Design review of a helical minibinder against a putative 6-carboxy-5,6,7,8-tetrahydropterin synthase

Target sequence: MEIKIEKKYHFYAAHRNKEAGEKCGRIHGHTYNIKCIFKFNEMNNGVTMLFSDIDKIVEPIIKQYDHYFLLFRDDPLCELLELANEPYIELPFETSAENMAIWIYNQIKTKLPIIEIQLGETKTSKIIYNEERIKH

Starting binder, 74 residues: NEDEDEEAERLLEKAAELFKEAQAKLEEAGDEEAEEALEELAELLRALLHAYAFGTFDDVIRAFERFERFAKSQ

Backbone model:
Amino acid sequence: MEIKIEKKYHFYAAHRNKEAGEKCGRIHGHTYNIKCIFKFNEMNNGVTMLFSDIDKIVEPIIKQYDHYFLLFRDDPLCELLELANEPYIELPFETSAENMAIWIYNQIKTKLPIIEIQLGETKTSKIIYNEERIKH
Amino acid sequence: NEDEDEEAERLLEKAAELFKEAQAKLEEAGDEEAEEALEELAELLRALLHAYAFGTFDDVIRAFERFERFAKSQ
Repeated sequence: MEIKIEKKYHFYAAHRNKEAGEKCGRIHGHTYNIKCIFKFNEMNNGVTMLFSDIDKIVEPIIKQYDHYFLLFRDDPLCELLELANEPYIELPFETSAENMAIWIYNQIKTKLPIIEIQLGETKTSKIIYNEERIKH
Repeated sequence: NEDEDEEAERLLEKAAELFKEAQAKLEEAGDEEAEEALEELAELLRALLHAYAFGTFDDVIRAFERFERFAKSQ
């Protein structure tokens, strides 16, 4: 038996990154739209996991980025934000959609049986990341 | 617009220079008025950074002009 649960989340953040082929160093903000797919192989009393219990685990992970500047640790803007006493999140990688999706996926994976994350910076485009799993 | 993005980044670099110059003067003075001025300088820099991240180029220009006027008055 295999049951999948879909949950959607969002956060708003400002970032910049050059790995997507962008030449402009300007920071910009947008809403990140996230879909998580979880796979459960068992039920307990007819329930895999309550939706609210999933949210209690995932929302703190997602909301840690909400309304922050997200910057690669080597970005020169980090100094400006420190001078301004503006809290920001320093990341060990350029903040591409791909890197953000993988980063968030791996944080959720430590606590929940996530099998896929989708992350969109617009309503028309999204990154889909999953791990291939071969069952024997 | 790439020309506007380049100018906005130049203004941020200038703001960092002005901040450090004003900060040095205010820290040397060290009195209560200097501490209040440093707080205002940081708030104006924060407004500039938010205009850059979330606003239009015109927002950046206005926020920079407010910051520059205050920084140079110190």

The site on the target has a helical side and a side built of strands and loops. The helical side presents the nonpolar L80, L81, L83 and A84, flanked by the acidic E79 and E86. The other side presents Y12, A14, I27 and F69, the basic R16 and R26, and exposed backbone around G25 to G29. The starting binder meets this surface with its first two helices and the loop that follows helix 2. Nothing here is measured in the laboratory: all structures and binding effects are computational predictions. Each variant is compared with the parent sequence, meaning the best design up to that point.

1. Taken as a set, E2R/D5T/K20Q/L49K is predicted to disfavor binding, and the variant has no reliable docked position. In the parent, binder D5 forms a salt bridge with target R26, binder K20 forms one with target E79, and binder E2 only grazes target K23. Binder L49, in helix 2, rests against target L80 and L81. The mutations remove the charges behind both salt bridges and put a lysine where it would face two leucines. Any of these could be costly, and their effects cannot be separated. The parent is kept.

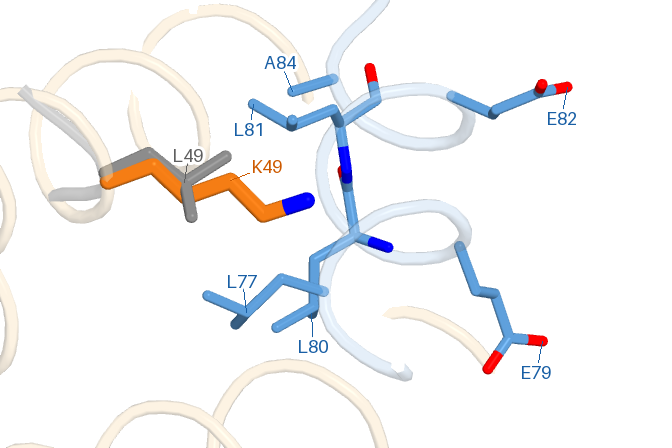
L49K, with the variant laid onto the earlier design's pose, near target L80, L81 and A84; the old side chain is gray, the new one orange and the target's residues blue. Dashes in these pictures mark polar contacts in a single prediction; the text follows the consensus of the predictions, so the two can differ.

2. Under E2L, predicted affinity for the target holds steady. Binder E2 sits at the start of helix 1 and hardly reaches target K23, and the leucine finds no lasting partner. Elsewhere, binder A53 picks up a contact with target I27. Position 2 seems too peripheral for this loss of charge to matter, and the mutation is not carried forward.

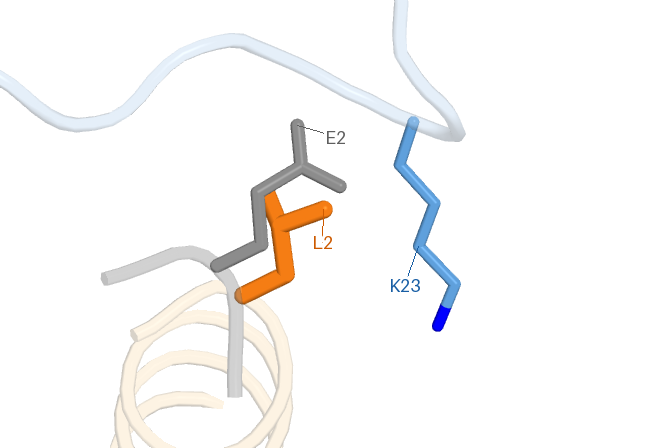
E2L beside target K23.

3. With A42P, the binder is predicted to bind the target more readily. Position 42 lies in helix 2 and touches target A84 as either alanine or proline, so the contacts do not explain the gain. Proline restricts the backbone and usually strains the middle of a helix; here it may adjust the helix shape or fit more snugly against the small target side chain. A42P joins the parent sequence.

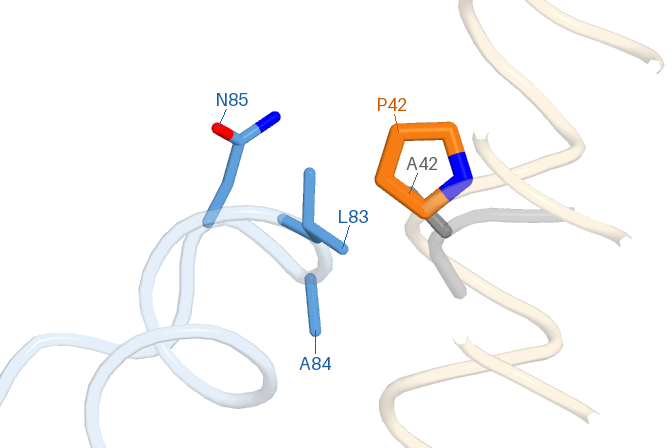
A42P beside target L83, A84 and N85.

4. The L45N variant loses a great deal of predicted affinity. In the parent, L45 of helix 2 lies against target L80, L83 and A84, whereas the model cannot place the asparagine variant with confidence. An amide is shorter than a leucine side chain and needs hydrogen-bond partners, which these nonpolar side chains cannot supply. The likely cost is lost hydrophobic packing together with the burial of a polar group. L45 stays.

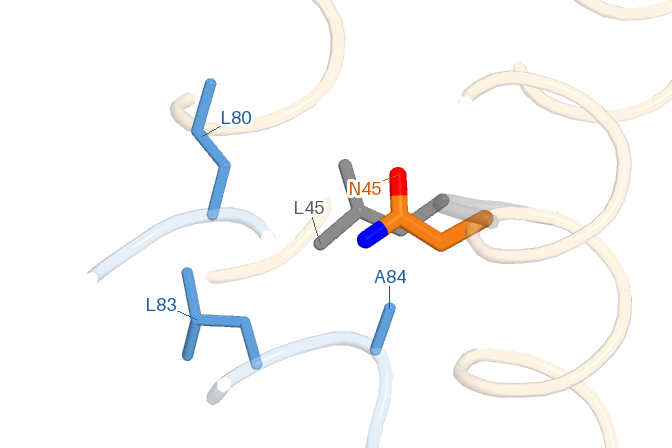
L45N with target L80, L83 and A84.

5. Computed against the parent, L45I comes out negative for binding. The isoleucine still reaches target L80 and A84 but no longer L83. Further along helix 2, binder H50 loses its hydrogen bond and packing with target E86, and binder A53 loses target F69. Isoleucine is as hydrophobic as leucine but branches closer to the backbone, which may shift how the helix sits. Together with L45N, this suggests that the position needs leucine's shape as well as its nonpolar character. The parent is unchanged.

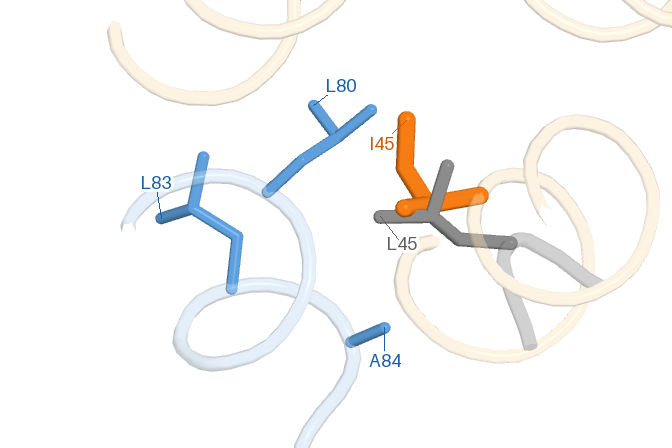
L45I with target L80, L83 and A84.

6. Taken together, D5W/F19Y/R46N/H50R appears in the model to disfavor binding, and no dependable complex emerges. In the parent, binder R46 forms a salt bridge with target E86 and hydrogen bonds to the backbone of target A84 and N85, while binder H50 also hydrogen bonds to E86. Asparagine lacks the reach and charge of the former, and arginine is longer and more flexible than the latter. The variant also removes the acid that pairs with target R26 and adds a hydroxyl to the ring that covers target L83. No single mutation can be blamed, and none is kept.

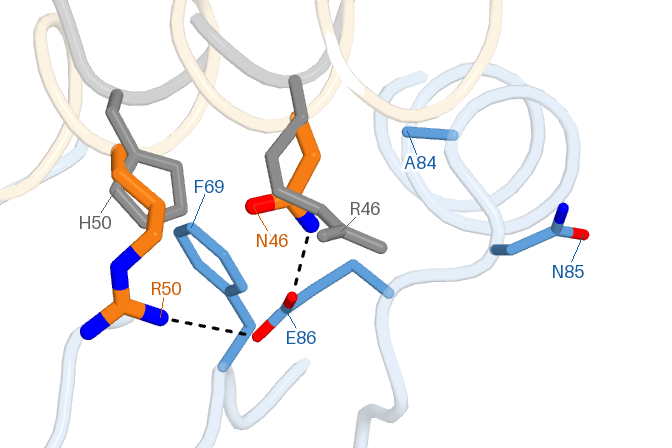
R46N and H50R near target F69, A84, N85 and E86.

7. Under G55I, predicted affinity drops sharply, and the binder's placement becomes uncertain. Binder G55 lies in the loop after helix 2, where its backbone hydrogen bonds to target R26. Glycine can adopt backbone angles that are very unfavorable for a branched residue such as isoleucine. The mutation plausibly distorts this turn and the neighboring residues that meet the target. G55 is retained.

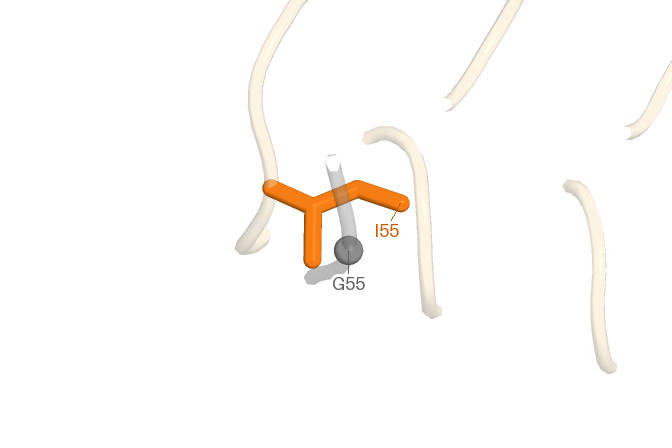
G55I, with no target residue close enough to be drawn.

8. Carrying E9A, the binder is expected to bind the target about as before. The helix 1 glutamate forms a salt bridge with target R16, while the alanine just brushes target C24. The ion pair evidently adds little in the model, perhaps because water competes well for both charges. The parent keeps E9.

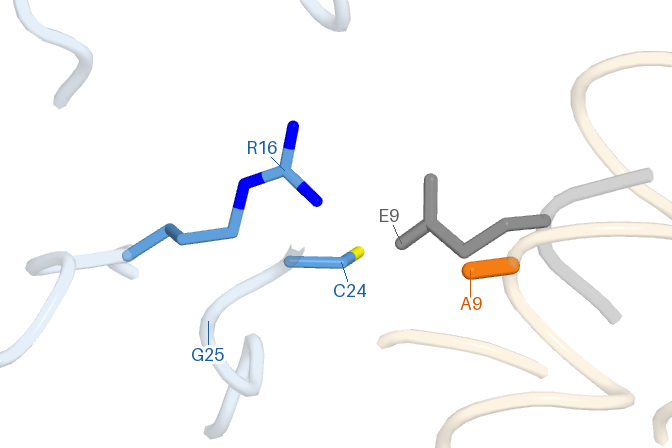
E9A near target R16, C24 and G25.

9. The A53Y variant roughly keeps its predicted affinity. Binder A53, near the end of helix 2, touches target F69, and the tyrosine reaches both F69 and I27. At the same time, binder F54 loses its packing with target A14 and F69, and binder H50 loses its packing with target E86. The large ring seems to gain surface at its neighbors' expense, so alanine stays.

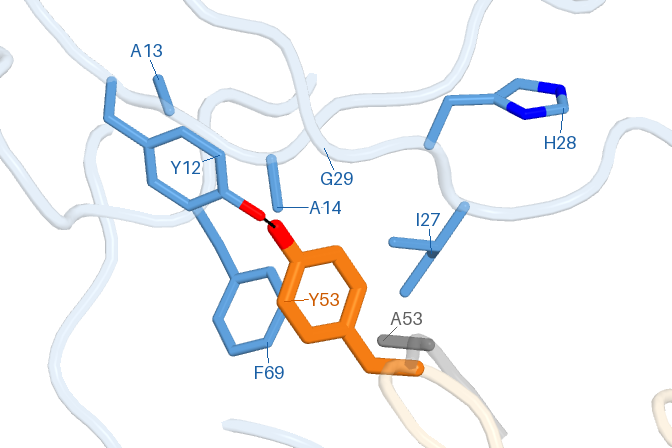
A53Y among target Y12, A14, I27, G29 and F69.

10. Computed against the parent, A16G/L49I/F54Y/D58A comes out positive for binding. Binder I49 keeps the leucine's contacts with target L80 and L81, and binder Y54 keeps the phenylalanine's contacts with target A14 and F69. In helix 1, G16 nearly loses the contact that alanine makes with target L80, while binder L12 now packs against that residue. Position 58, in helix 3, has no persistent target contact in either form. A small repacking around L80 may contribute, but the gain belongs to the set as a whole. All four mutations enter the parent sequence.

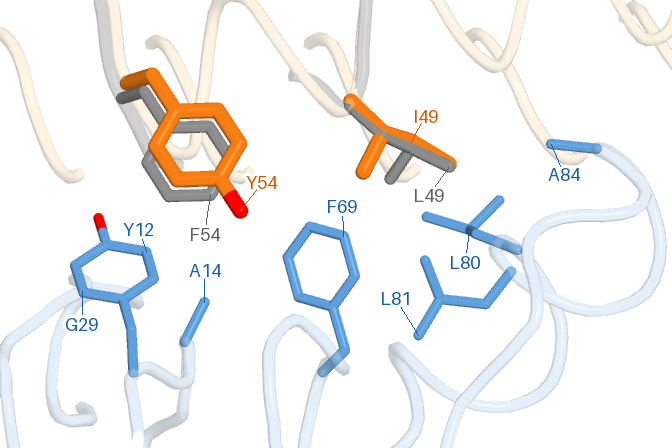
L49I and F54Y with target Y12, A14, F69, L80 and L81.

11. Taken on its own, E6R appears binding-neutral in the prediction. Neither the glutamate nor the arginine at this helix 1 position holds a contact with the target, which probably explains why reversing the charge matters so little. The mutation is dropped.

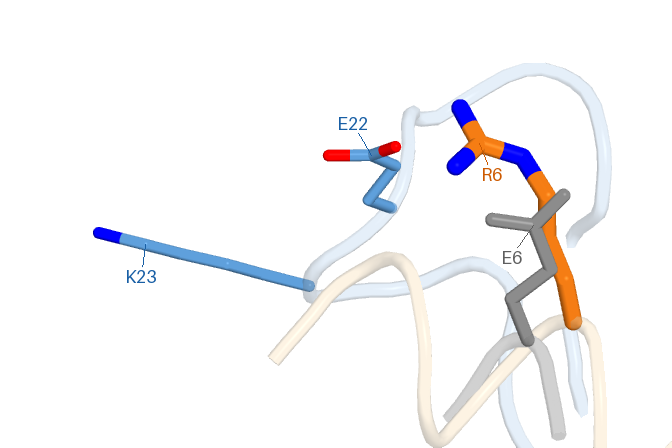
E6R with target E22 and K23.

12. Under F19L/K20R/P42A/Y54L, predicted affinity falls steeply, and the model finds no convincing pose. In the parent, binder F19 covers target L83, K20 pairs with target E79 and touches L83, P42 meets target A84, and Y54 lies against target A14 and F69. The variant replaces two aromatic rings with smaller leucines and reverses the earlier favorable A42P, while preserving the charge at position 20. Lost packing at both ends of the interface is a reasonable explanation, though the share of each mutation is unknown. The parent stands.

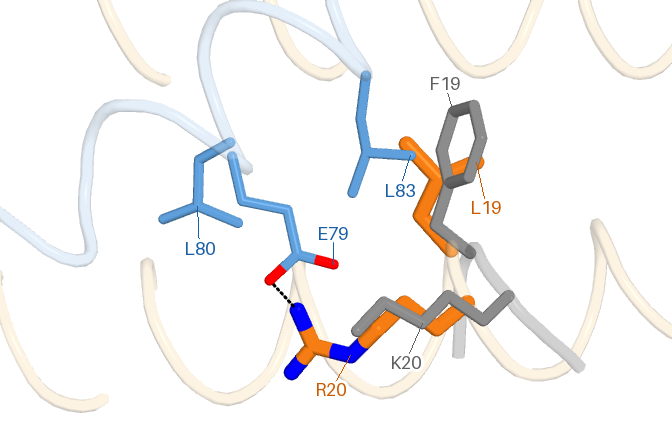
K20R and F19L near target E79, L80 and L83.

13. With K20R alone, the binder is predicted to bind much as before. The arginine keeps the salt bridge with target E79 and packs along that residue instead of L83. Either basic side chain seems to serve, which points to the other mutations as the likelier source of the loss in variant 12. K20 remains in the parent.

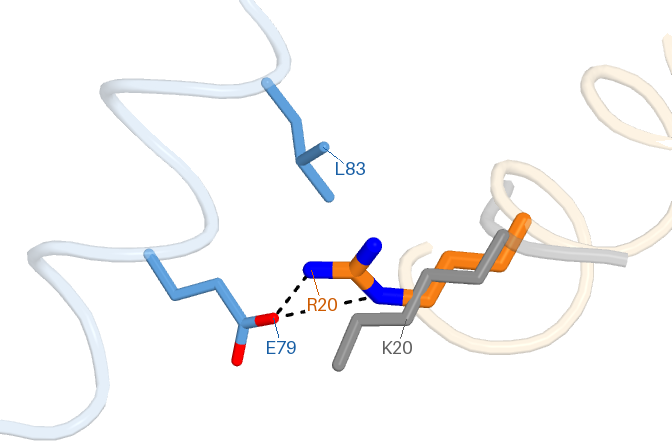
K20R with target E79 and L83.

14. The Y52V variant gains predicted affinity. Binder Y52, late in helix 2, hydrogen bonds to target R16 and packs against target R26 and I27. Valine gives up R16 and I27 but keeps both the packing and the backbone hydrogen bond with R26. Next door, binder A53 forms a new backbone-to-backbone hydrogen bond with target G29, and binder Y54 packs on G29, while binder R46 loses its bonds to the backbone of target A84 and N85. The smaller side chain may let the end of the helix settle closer to the target strand. Y52V is carried forward.

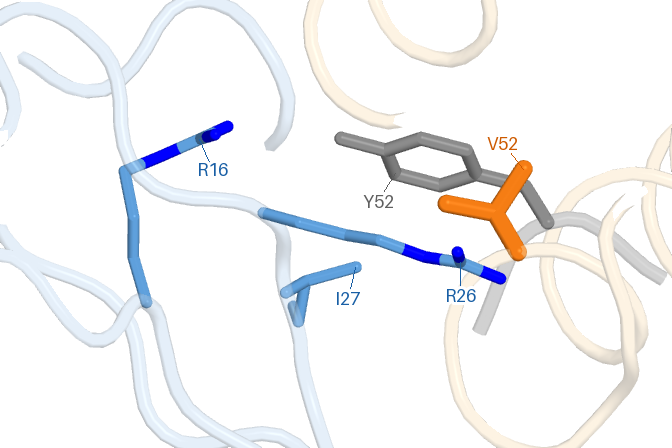
Y52V near target R16, R26 and I27.

15. Computed against the parent, D5E/V52T/Y54N/V60L is strongly negative for binding. Binder E5 keeps the salt bridge with target R26 but brings its charge close to target E22. T52 loses the valine's packing and backbone bond with R26 and only skims target I27. N54 holds none of the tyrosine's contacts with target Y12, A14, G29 and F69, and L60 in helix 3 loses a marginal contact with R26. The bond from binder A53 to target G29 also disappears, although binder R46 regains its bonds to the target backbone. Release of the end of helix 2 probably drives the loss, but no mutation is isolated. None is adopted.

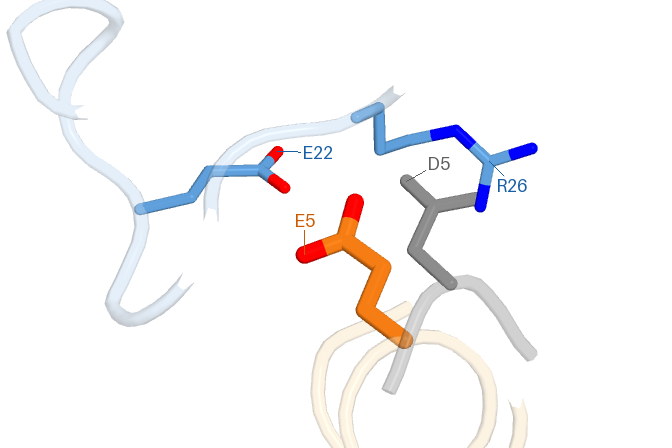
D5E with target E22 and R26.

16. By itself, R46K appears to leave predicted binding unchanged. The parent's arginine forms a salt bridge with target E86, whereas the lysine packs against A84 and E86 without that bridge. The new packing may compensate, or the ion pair may contribute little. R46 stays.

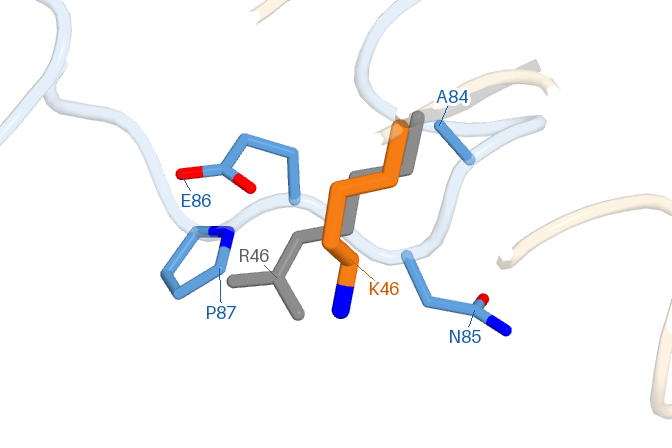
R46K beside target A84, N85, E86 and P87.

17. Under E17V, modelled affinity holds about level. This helix 1 position makes no sustained target contact with either side chain. Binder V52 gains a contact with target I27 and binder E9 loses one with target C24, with no evident net effect. The parent is retained.

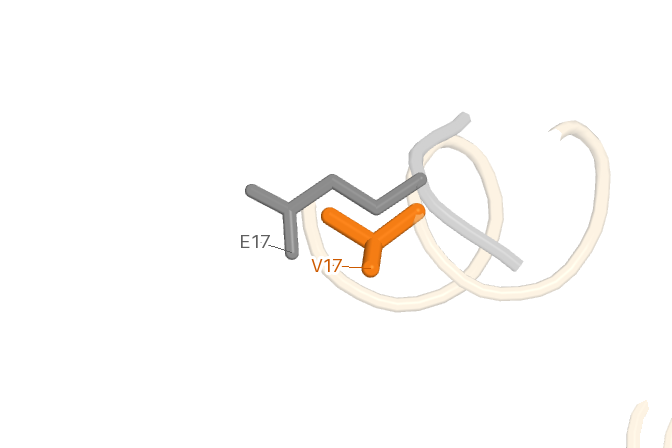
E17V, with no target residue near enough to be drawn.

The best design overall is variant 14, which carries A16G/A42P/L49I/Y52V/F54Y/D58A. It is predicted to bind far better than the starting binder, and its interface is modelled with confidence.

Final sequence: NEDEDEEAERLLEKAGELFKEAQAKLEEAGDEEAEEALEELPELLRALIHAVAYGTFADVIRAFERFERFAKSQ

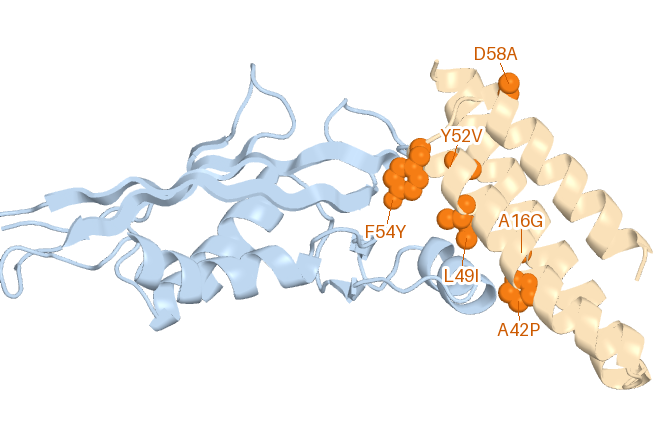
The whole final complex, with the target pale blue, the binder pale orange and the side chains that differ from the start as orange spheres.

The predictions favor a binder whose second helix spans both sides of the site. Against target L80, L81, L83 and A84, they favor leucine at binder position 45, proline at 42 and a nonpolar residue such as isoleucine or leucine at 49, with L12 and F19 of helix 1 completing the cover. At the other end, they favor valine over tyrosine at 52 and glycine at 55, and alanine suffices at 53, where the backbone bonds to target G29. An aromatic ring at 54 covers target Y12, A14 and F69 in the best design, though its replacements are tested only in combinations.

Around this core, binder D5 pairs with target R26, H50 with E86, and a basic residue at 20 with E79; the need for these is not tested singly. The salt bridges from positions 9 and 46 look expendable, and the single mutations at 2, 6 and 17 bring no predicted benefit. The changes to avoid, according to the predictions, are asparagine or isoleucine at 45 and a bulky branched residue at 55, and, less certainly, a charge at 49 or the loss of the rings at 19 and 54.